User: The target is a DUF7709 domain-containing protein, or one domain of it: MTVITGSTELSEINQKVVQDGEILPQVKLKDGSRVQTGTVATMLHNINLYNTGVRGEVEDELILAIPTLFKVGMFELFSVDEWIQGDNLGRRFVGEKAKAFLESQA
The starting binder is a nanobody (VHH): DVQLVESGGGLVQAGGSLRLSCAASGFFVALYDMYWGRQAPGKGREWVSDIKWDGGATYYASSVKGRFTISRDNAKNTLYLQMNNLKPEDTALYYCVKLSPGGDPEYDVWGQGTQVTVSS

Folding the sequences together gives this model.
Amino acid sequence: MTVITGSTELSEINQKVVQDGEILPQVKLKDGSRVQTGTVATMLHNINLYNTGVRGEVEDELILAIPTLFKVGMFELFSVDEWIQGDNLGRRFVGEKAKAFLESQA
Amino acid sequence: DVQLVESGGGLVQAGGSLRLSCAASGFFVALYDMYWGRQAPGKGREWVSDIKWDGGATYYASSVKGRFTISRDNAKNTLYLQMNNLKPEDTALYYCVKLSPGGDPEYDVWGQGTQVTVSS
């Protein structure tokens, strides 16, 4: 079974936040894991779309980013519960899916 | 690349049991509402059972309640349908579906299905 890391799909998705021709490399973190650059920026863009009522691909793209968000320490900085408790709908969506992701790893 | 591959179908005598599997790739089963549907020859699609992503609540069509059990194994990224006390009217192509979180059917993903045939 292929573990869903989202690296290839994230590379394509993340092009939406940069100009044509810009290169978004993957980088290797000090712990050896690889992450796709542009993922946080794309998540913020998609949260804004979600908050305007856009659905469909935006939801899948937000979910796909979640493993990378954990790898880069996003949920150490702002806990999953903090993301859920706010009244920003897109942030809450991400927080709830991140919580479900953690529970699926238990 | 999102895929759903059903297996476990076959020929079984009335009163028998089968367990269907839906192996998912390209997404986490745990993060989506998932369901089983079926289609008998010459008939429309029928919802059979679904499982919710948040809390795992399960729901069943009245025709199968008490006989069928939907479940998932997040470690294997697989959805299951345990079918007990099978009846000839359960004969159908069974398929699993990944439901879009927003409810737009354009973004739902369908498996190809596995045939279940119940002899009388």
Where do they meet?

Reply: The site is mostly helical. With each chain numbered sequentially, not by an antibody scheme, the binder's CDR1 covers the target's hydrophobic I63, P67, A100 and F101. CDR2 lies against target E96, K97 and A100, while CDR3 meets the acidic stretch around E59 and D60. All structures and outcomes here are computed predictions, untested by experiment.

User: What does G26K do in the binder's CDR1?

Reply: It is predicted to be helpful and is carried forward. The glycine only grazes target I4, whereas the lysine rests against target E9, and binder N77 gains contact with I4. A long, positive side chain plausibly suits that acidic neighbour.

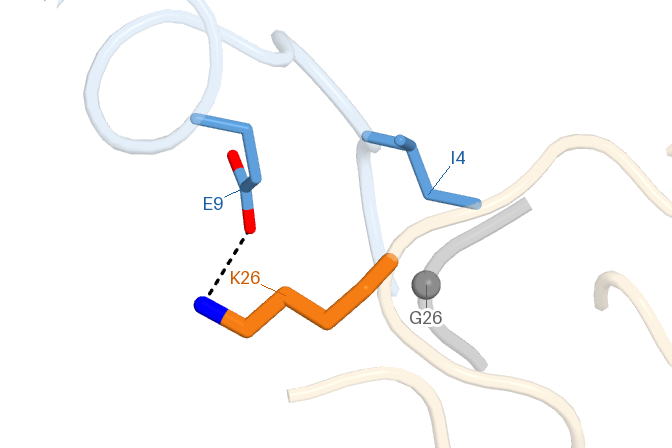
G26K, with the old residue in gray, the new one in orange and target I4 and E9 in blue. Here and below, any dashes link polar atoms that lie close in one sampled model; the text counts only contacts that most of the models share.

User: And Y32V, in the same loop?

Reply: This variant is far less likely to bind, by the model, and is dropped. Y32 hydrogen-bonds to target D60 and lies against D60 and I63. With valine, which lacks both the reach and the hydroxyl, the binder cannot be placed reliably.

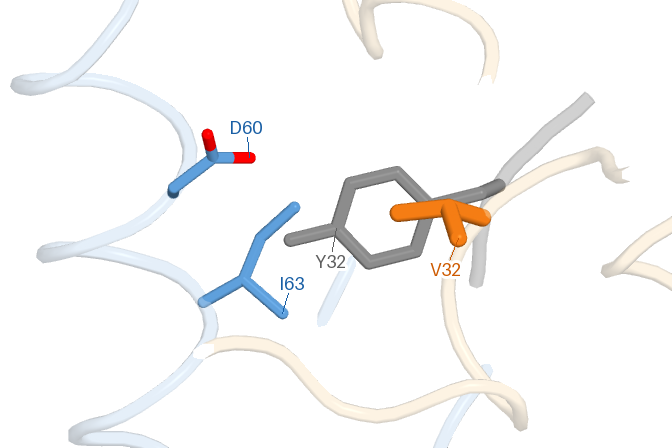
Y32V beside target D60 and I63.

User: How does F28I fare, also in CDR1?

Reply: It is predicted to boost binding, so the best design so far becomes G26K/F28I. Phenylalanine touches target I4, I63 and P67; isoleucine keeps I4 and P67 and trades I63 for F101. Binder framework residue A75 also gains a backbone hydrogen bond with target M1. The smaller, branched side chain may fit this hydrophobic patch more comfortably.

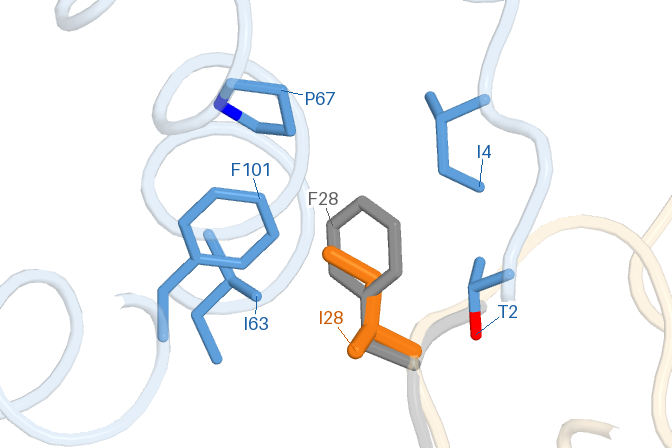
F28I among target I4, I63, P67 and F101.

User: What about P101D in the binder's CDR3?

Reply: It is predicted to be very damaging, and proline stays. P101 sits against target E59 and F93. Aspartate retains F93 and forms a salt bridge with target K97, but brings its negative charge close to E59. That repulsion, perhaps with the loss of proline's rigidity, seems to outweigh the new pairing.

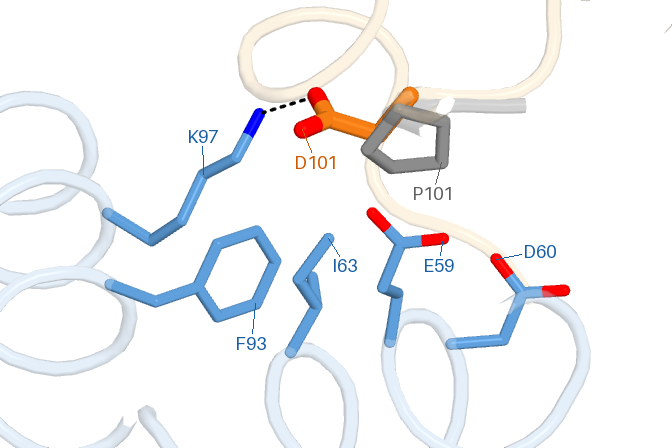
P101D with target E59, F93 and K97.

User: And P101A?

Reply: Alanine is predicted to diminish binding and is not kept. It still touches target E59 but loses F93, and the backbone hydrogen bond from binder G102 to E59 disappears. Proline may both supply nonpolar contact and hold its neighbour in position.

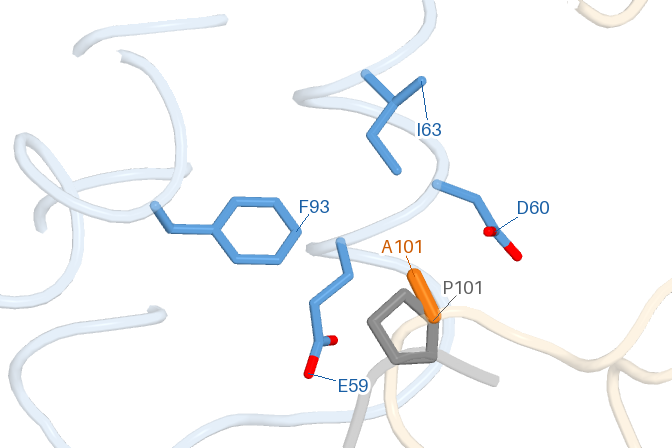
P101A near target E59 and F93.

User: What happens with P101Y?

Reply: It is predicted to be severely harmful, leaving G26K/F28I the best design so far. Proline's contacts with target E59 and F93 give way to an uncertain placement of the whole binder. The ring may be too bulky, but there are no dependable contacts to confirm that.

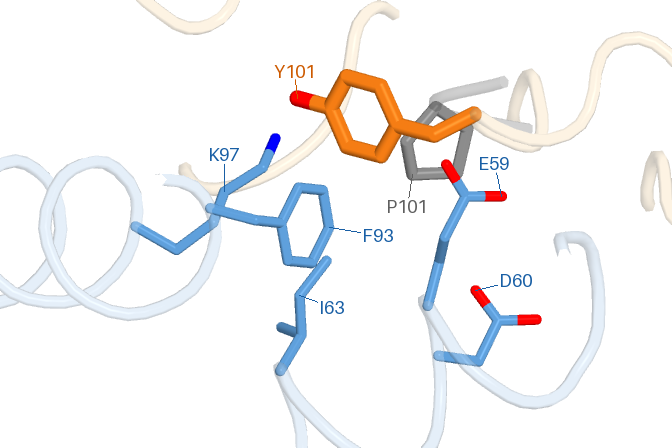
P101Y laid onto the earlier design's pose, with target E59, D60 and F93.

User: How about F27V/K98H, spanning CDR1 and CDR3?

Reply: The pair is predicted to diminish binding sharply and is set aside. Binder F27 only brushes target I4, and valine makes no lasting contact. Binder K98 has a salt bridge with target D60, which the shorter, mostly neutral histidine scarcely reaches. A salt bridge between binder K26 and target E9 goes too. Lost charge pairing is a likely cause, though the mutations' effects cannot be separated.

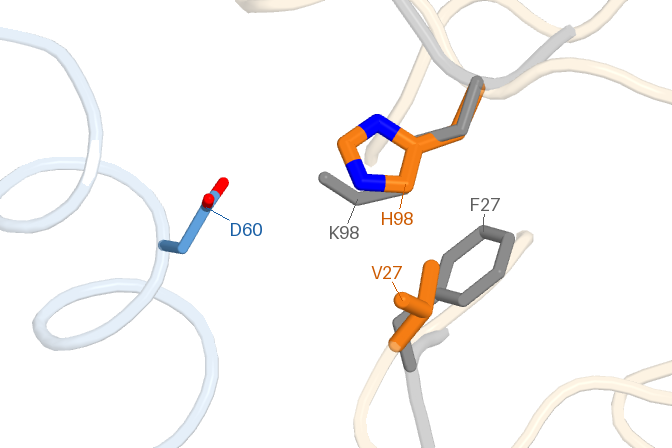
F27V/K98H with target D60.

User: What does W53E do in CDR2?

Reply: It is predicted to be advantageous, making G26K/F28I/W53E the best design so far. Tryptophan lies across target E96, K97 and A100. Glutamate keeps A100 and forms a salt bridge with K97, which may compensate for losing the ring and the salt bridge from binder K26 to target E9.

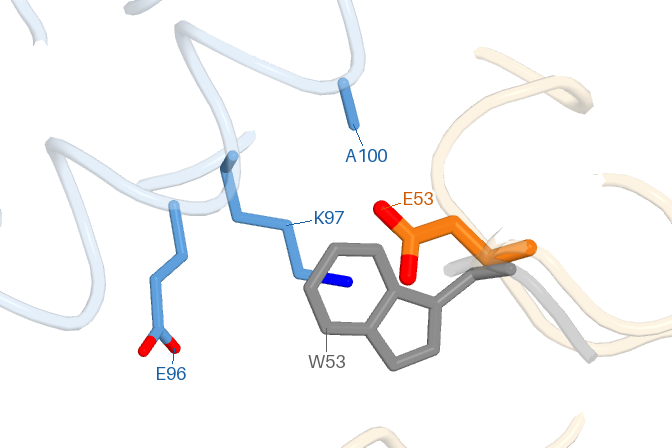
W53E facing target E96, K97 and A100.

User: And L31Y/G102S, in CDR1 and CDR3?

Reply: By the model, this variant is much less likely to bind, so it is not carried forward. L31 nestles against target I63, A100 and F101, with a backbone hydrogen bond to K97; tyrosine retains only I63 and F101. S102 keeps glycine's backbone hydrogen bond to target E59. The binder shifts, its I28 leaving target P67 and its Y107 meeting target R55. Crowding by the tyrosine could explain this, but the variant isolates neither mutation.

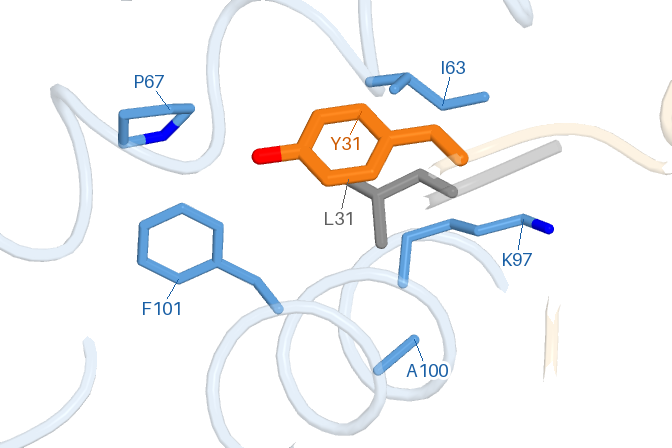
L31Y among target I63, K97, A100 and F101.

User: What if I28F puts the phenylalanine back?

Reply: That is predicted to be harmful, and isoleucine remains. Here I28 touches target I4 and P67, while phenylalanine adds T5, I63 and L64. The contacts alone do not explain the result: touching more of the target need not mean fitting it better.

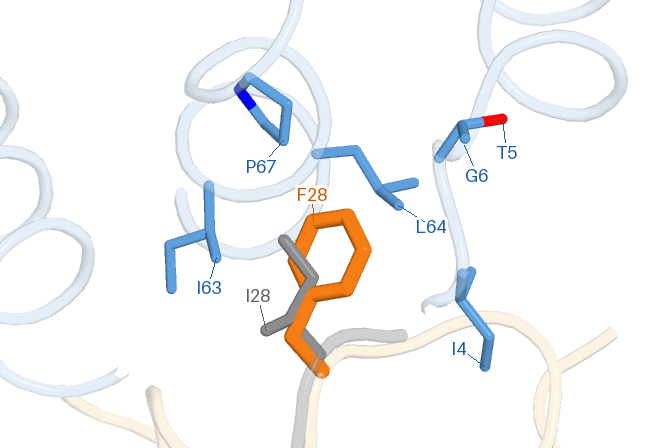
I28F with target I4, T5, I63, L64 and P67.

User: And returning to glycine with K26G?

Reply: The reversal is predicted to be damaging, so lysine is retained. K26 leans on target E9, whereas glycine only skims E9 and L64. Binder D1 gains a backbone hydrogen bond to E9, and binder I28 and Y107 reach target F101 and E57 respectively, but these apparently do not make up for the lysine.

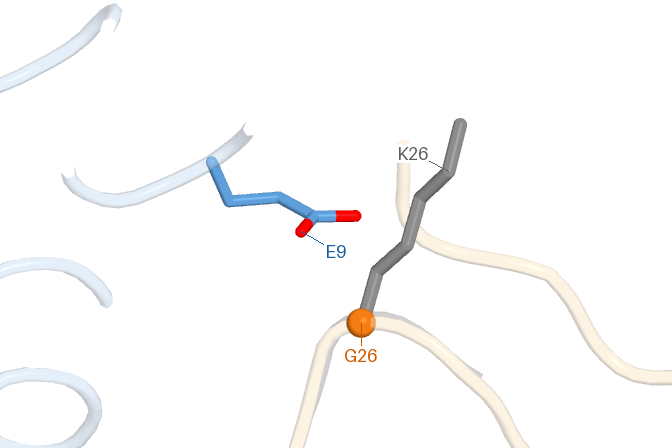
K26G beside target E9.

User: How does E53W/G102S compare?

Reply: It is predicted to boost binding, and G26K/F28I/G102S becomes the best design so far. W53 gives up glutamate's salt bridge to target K97 and again covers E96, K97 and A100. S102 keeps the backbone hydrogen bond to target E59, adds another through its side chain and touches R55. Binder I28 and N74 also gain target F101 and S104 respectively.

This design differs from the already surpassed G26K/F28I only by G102S, which suggests that serine helps alongside W53, probably through its hydroxyl.

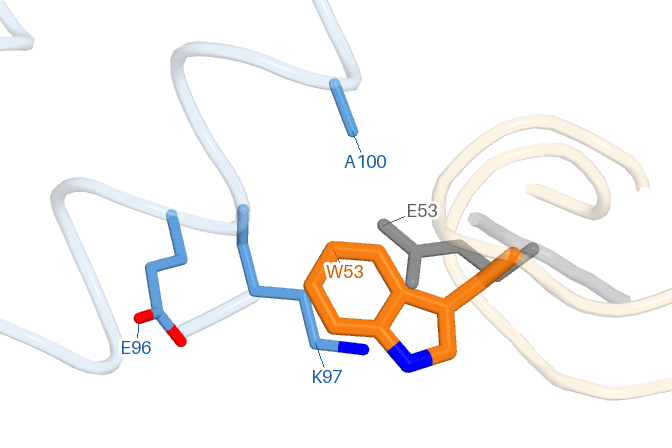
E53W facing target E96, K97 and A100.

User: What about Y32K/Y107N, in CDR1 and CDR3?

Reply: Together they are predicted to be highly damaging, and both tyrosines stay. Before the mutations, Y32 hydrogen-bonds to target D60 and touches I63, while Y107 rests on target G56. Afterwards, no trustworthy arrangement emerges. Either loss could be responsible, and offering D60 a positive charge does not rescue the pair.

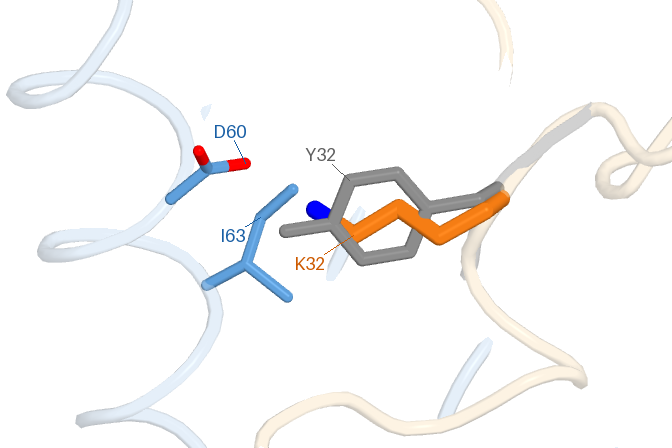
Y32K laid onto the earlier design's pose, with target D60 and I63.

User: What does a positive charge do in P101K?

Reply: It is predicted to diminish binding greatly and is rejected. Where proline meets target E59 and F93, lysine lies along G56, E59 and D60, with a backbone hydrogen bond to D60. The binder moves: its S102 gains target E57, but K26 leaves E9, I28 leaves P67 and Y32 loses its hydrogen bond to D60. Since every replacement tried here fares worse, proline's shape probably matters more than charge.

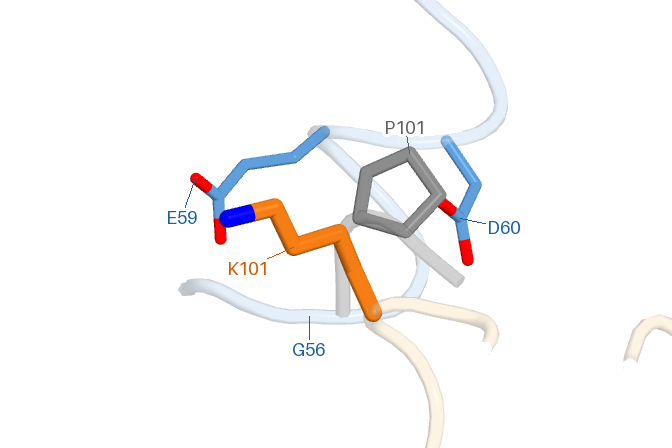
P101K with target G56, E59 and D60, the old binder laid onto the new pose.

User: And I28V?

Reply: Valine makes the design less likely to bind, by the model, so I28 is kept. Isoleucine reaches target P67 and F101, while valine has only a glancing contact with I4. Being one carbon smaller appears to leave it short of the patch.

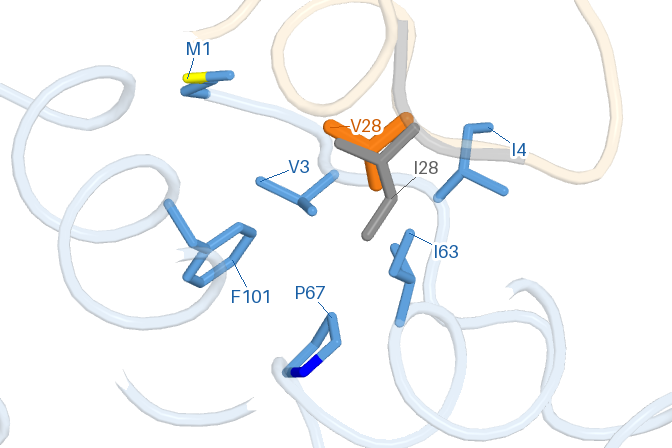
I28V among target I4, P67 and F101.

User: How does Y32L fare?

Reply: It is predicted to be very harmful and is not adopted. Leucine preserves the contact with target I63 but loses tyrosine's hydrogen bond and contact with D60. Hydrophobic bulk alone seems insufficient at this position.

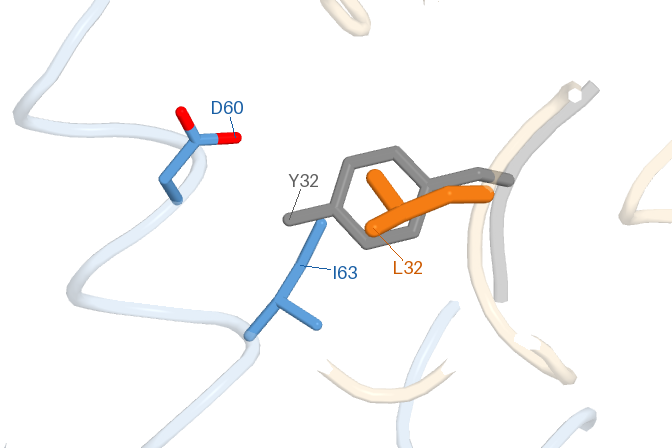
Y32L beside target D60 and I63.

User: Which design is best overall?

Reply: G26K/F28I/G102S, which by the model is far more likely to bind than the start and has a confidently predicted interface. Its sequence is: DVQLVESGGGLVQAGGSLRLSCAASKFIVALYDMYWGRQAPGKGREWVSDIKWDGGATYYASSVKGRFTISRDNAKNTLYLQMNNLKPEDTALYYCVKLSPSGDPEYDVWGQGTQVTVSS

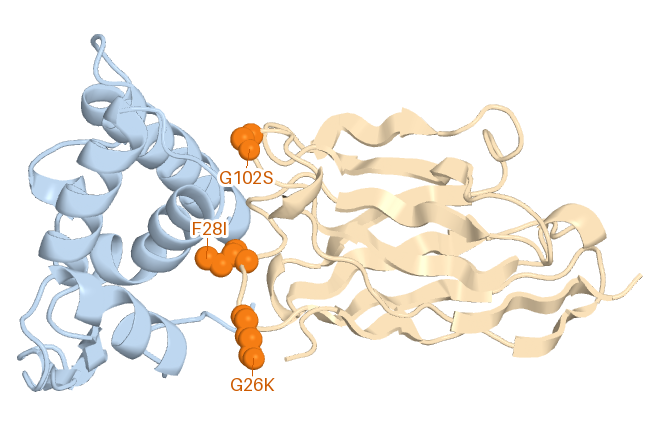
The whole final complex, with the target pale blue, the binder pale orange and the side chains that differ from the start as orange spheres.

User: What does this target want from a binder?

Reply: The predictions favor well-fitted aliphatic side chains on its hydrophobic patch and polar partners for its acidic residues. In CDR1, that means isoleucine at 28 against target P67 and F101, leucine at 31 against I63, A100 and F101, tyrosine at 32 bonded to D60, and lysine at 26 beside E9.

In CDR3, they favor lysine at 98 paired with target D60, proline at 101 against E59 and F93, and serine at 102 bonded to E59, with tyrosine at 107 over G56. Support for binder positions 31, 98 and 107 is less direct, because each changes only alongside another mutation. In CDR2, position 53 can meet target K97 with either tryptophan's broad ring or glutamate's charge.

The predictions argue most strongly against replacing binder Y32 or P101. They also disfavor phenylalanine or valine at 28, glycine at 26, and mutations that gain a local contact while pulling CDR1 away from target P67.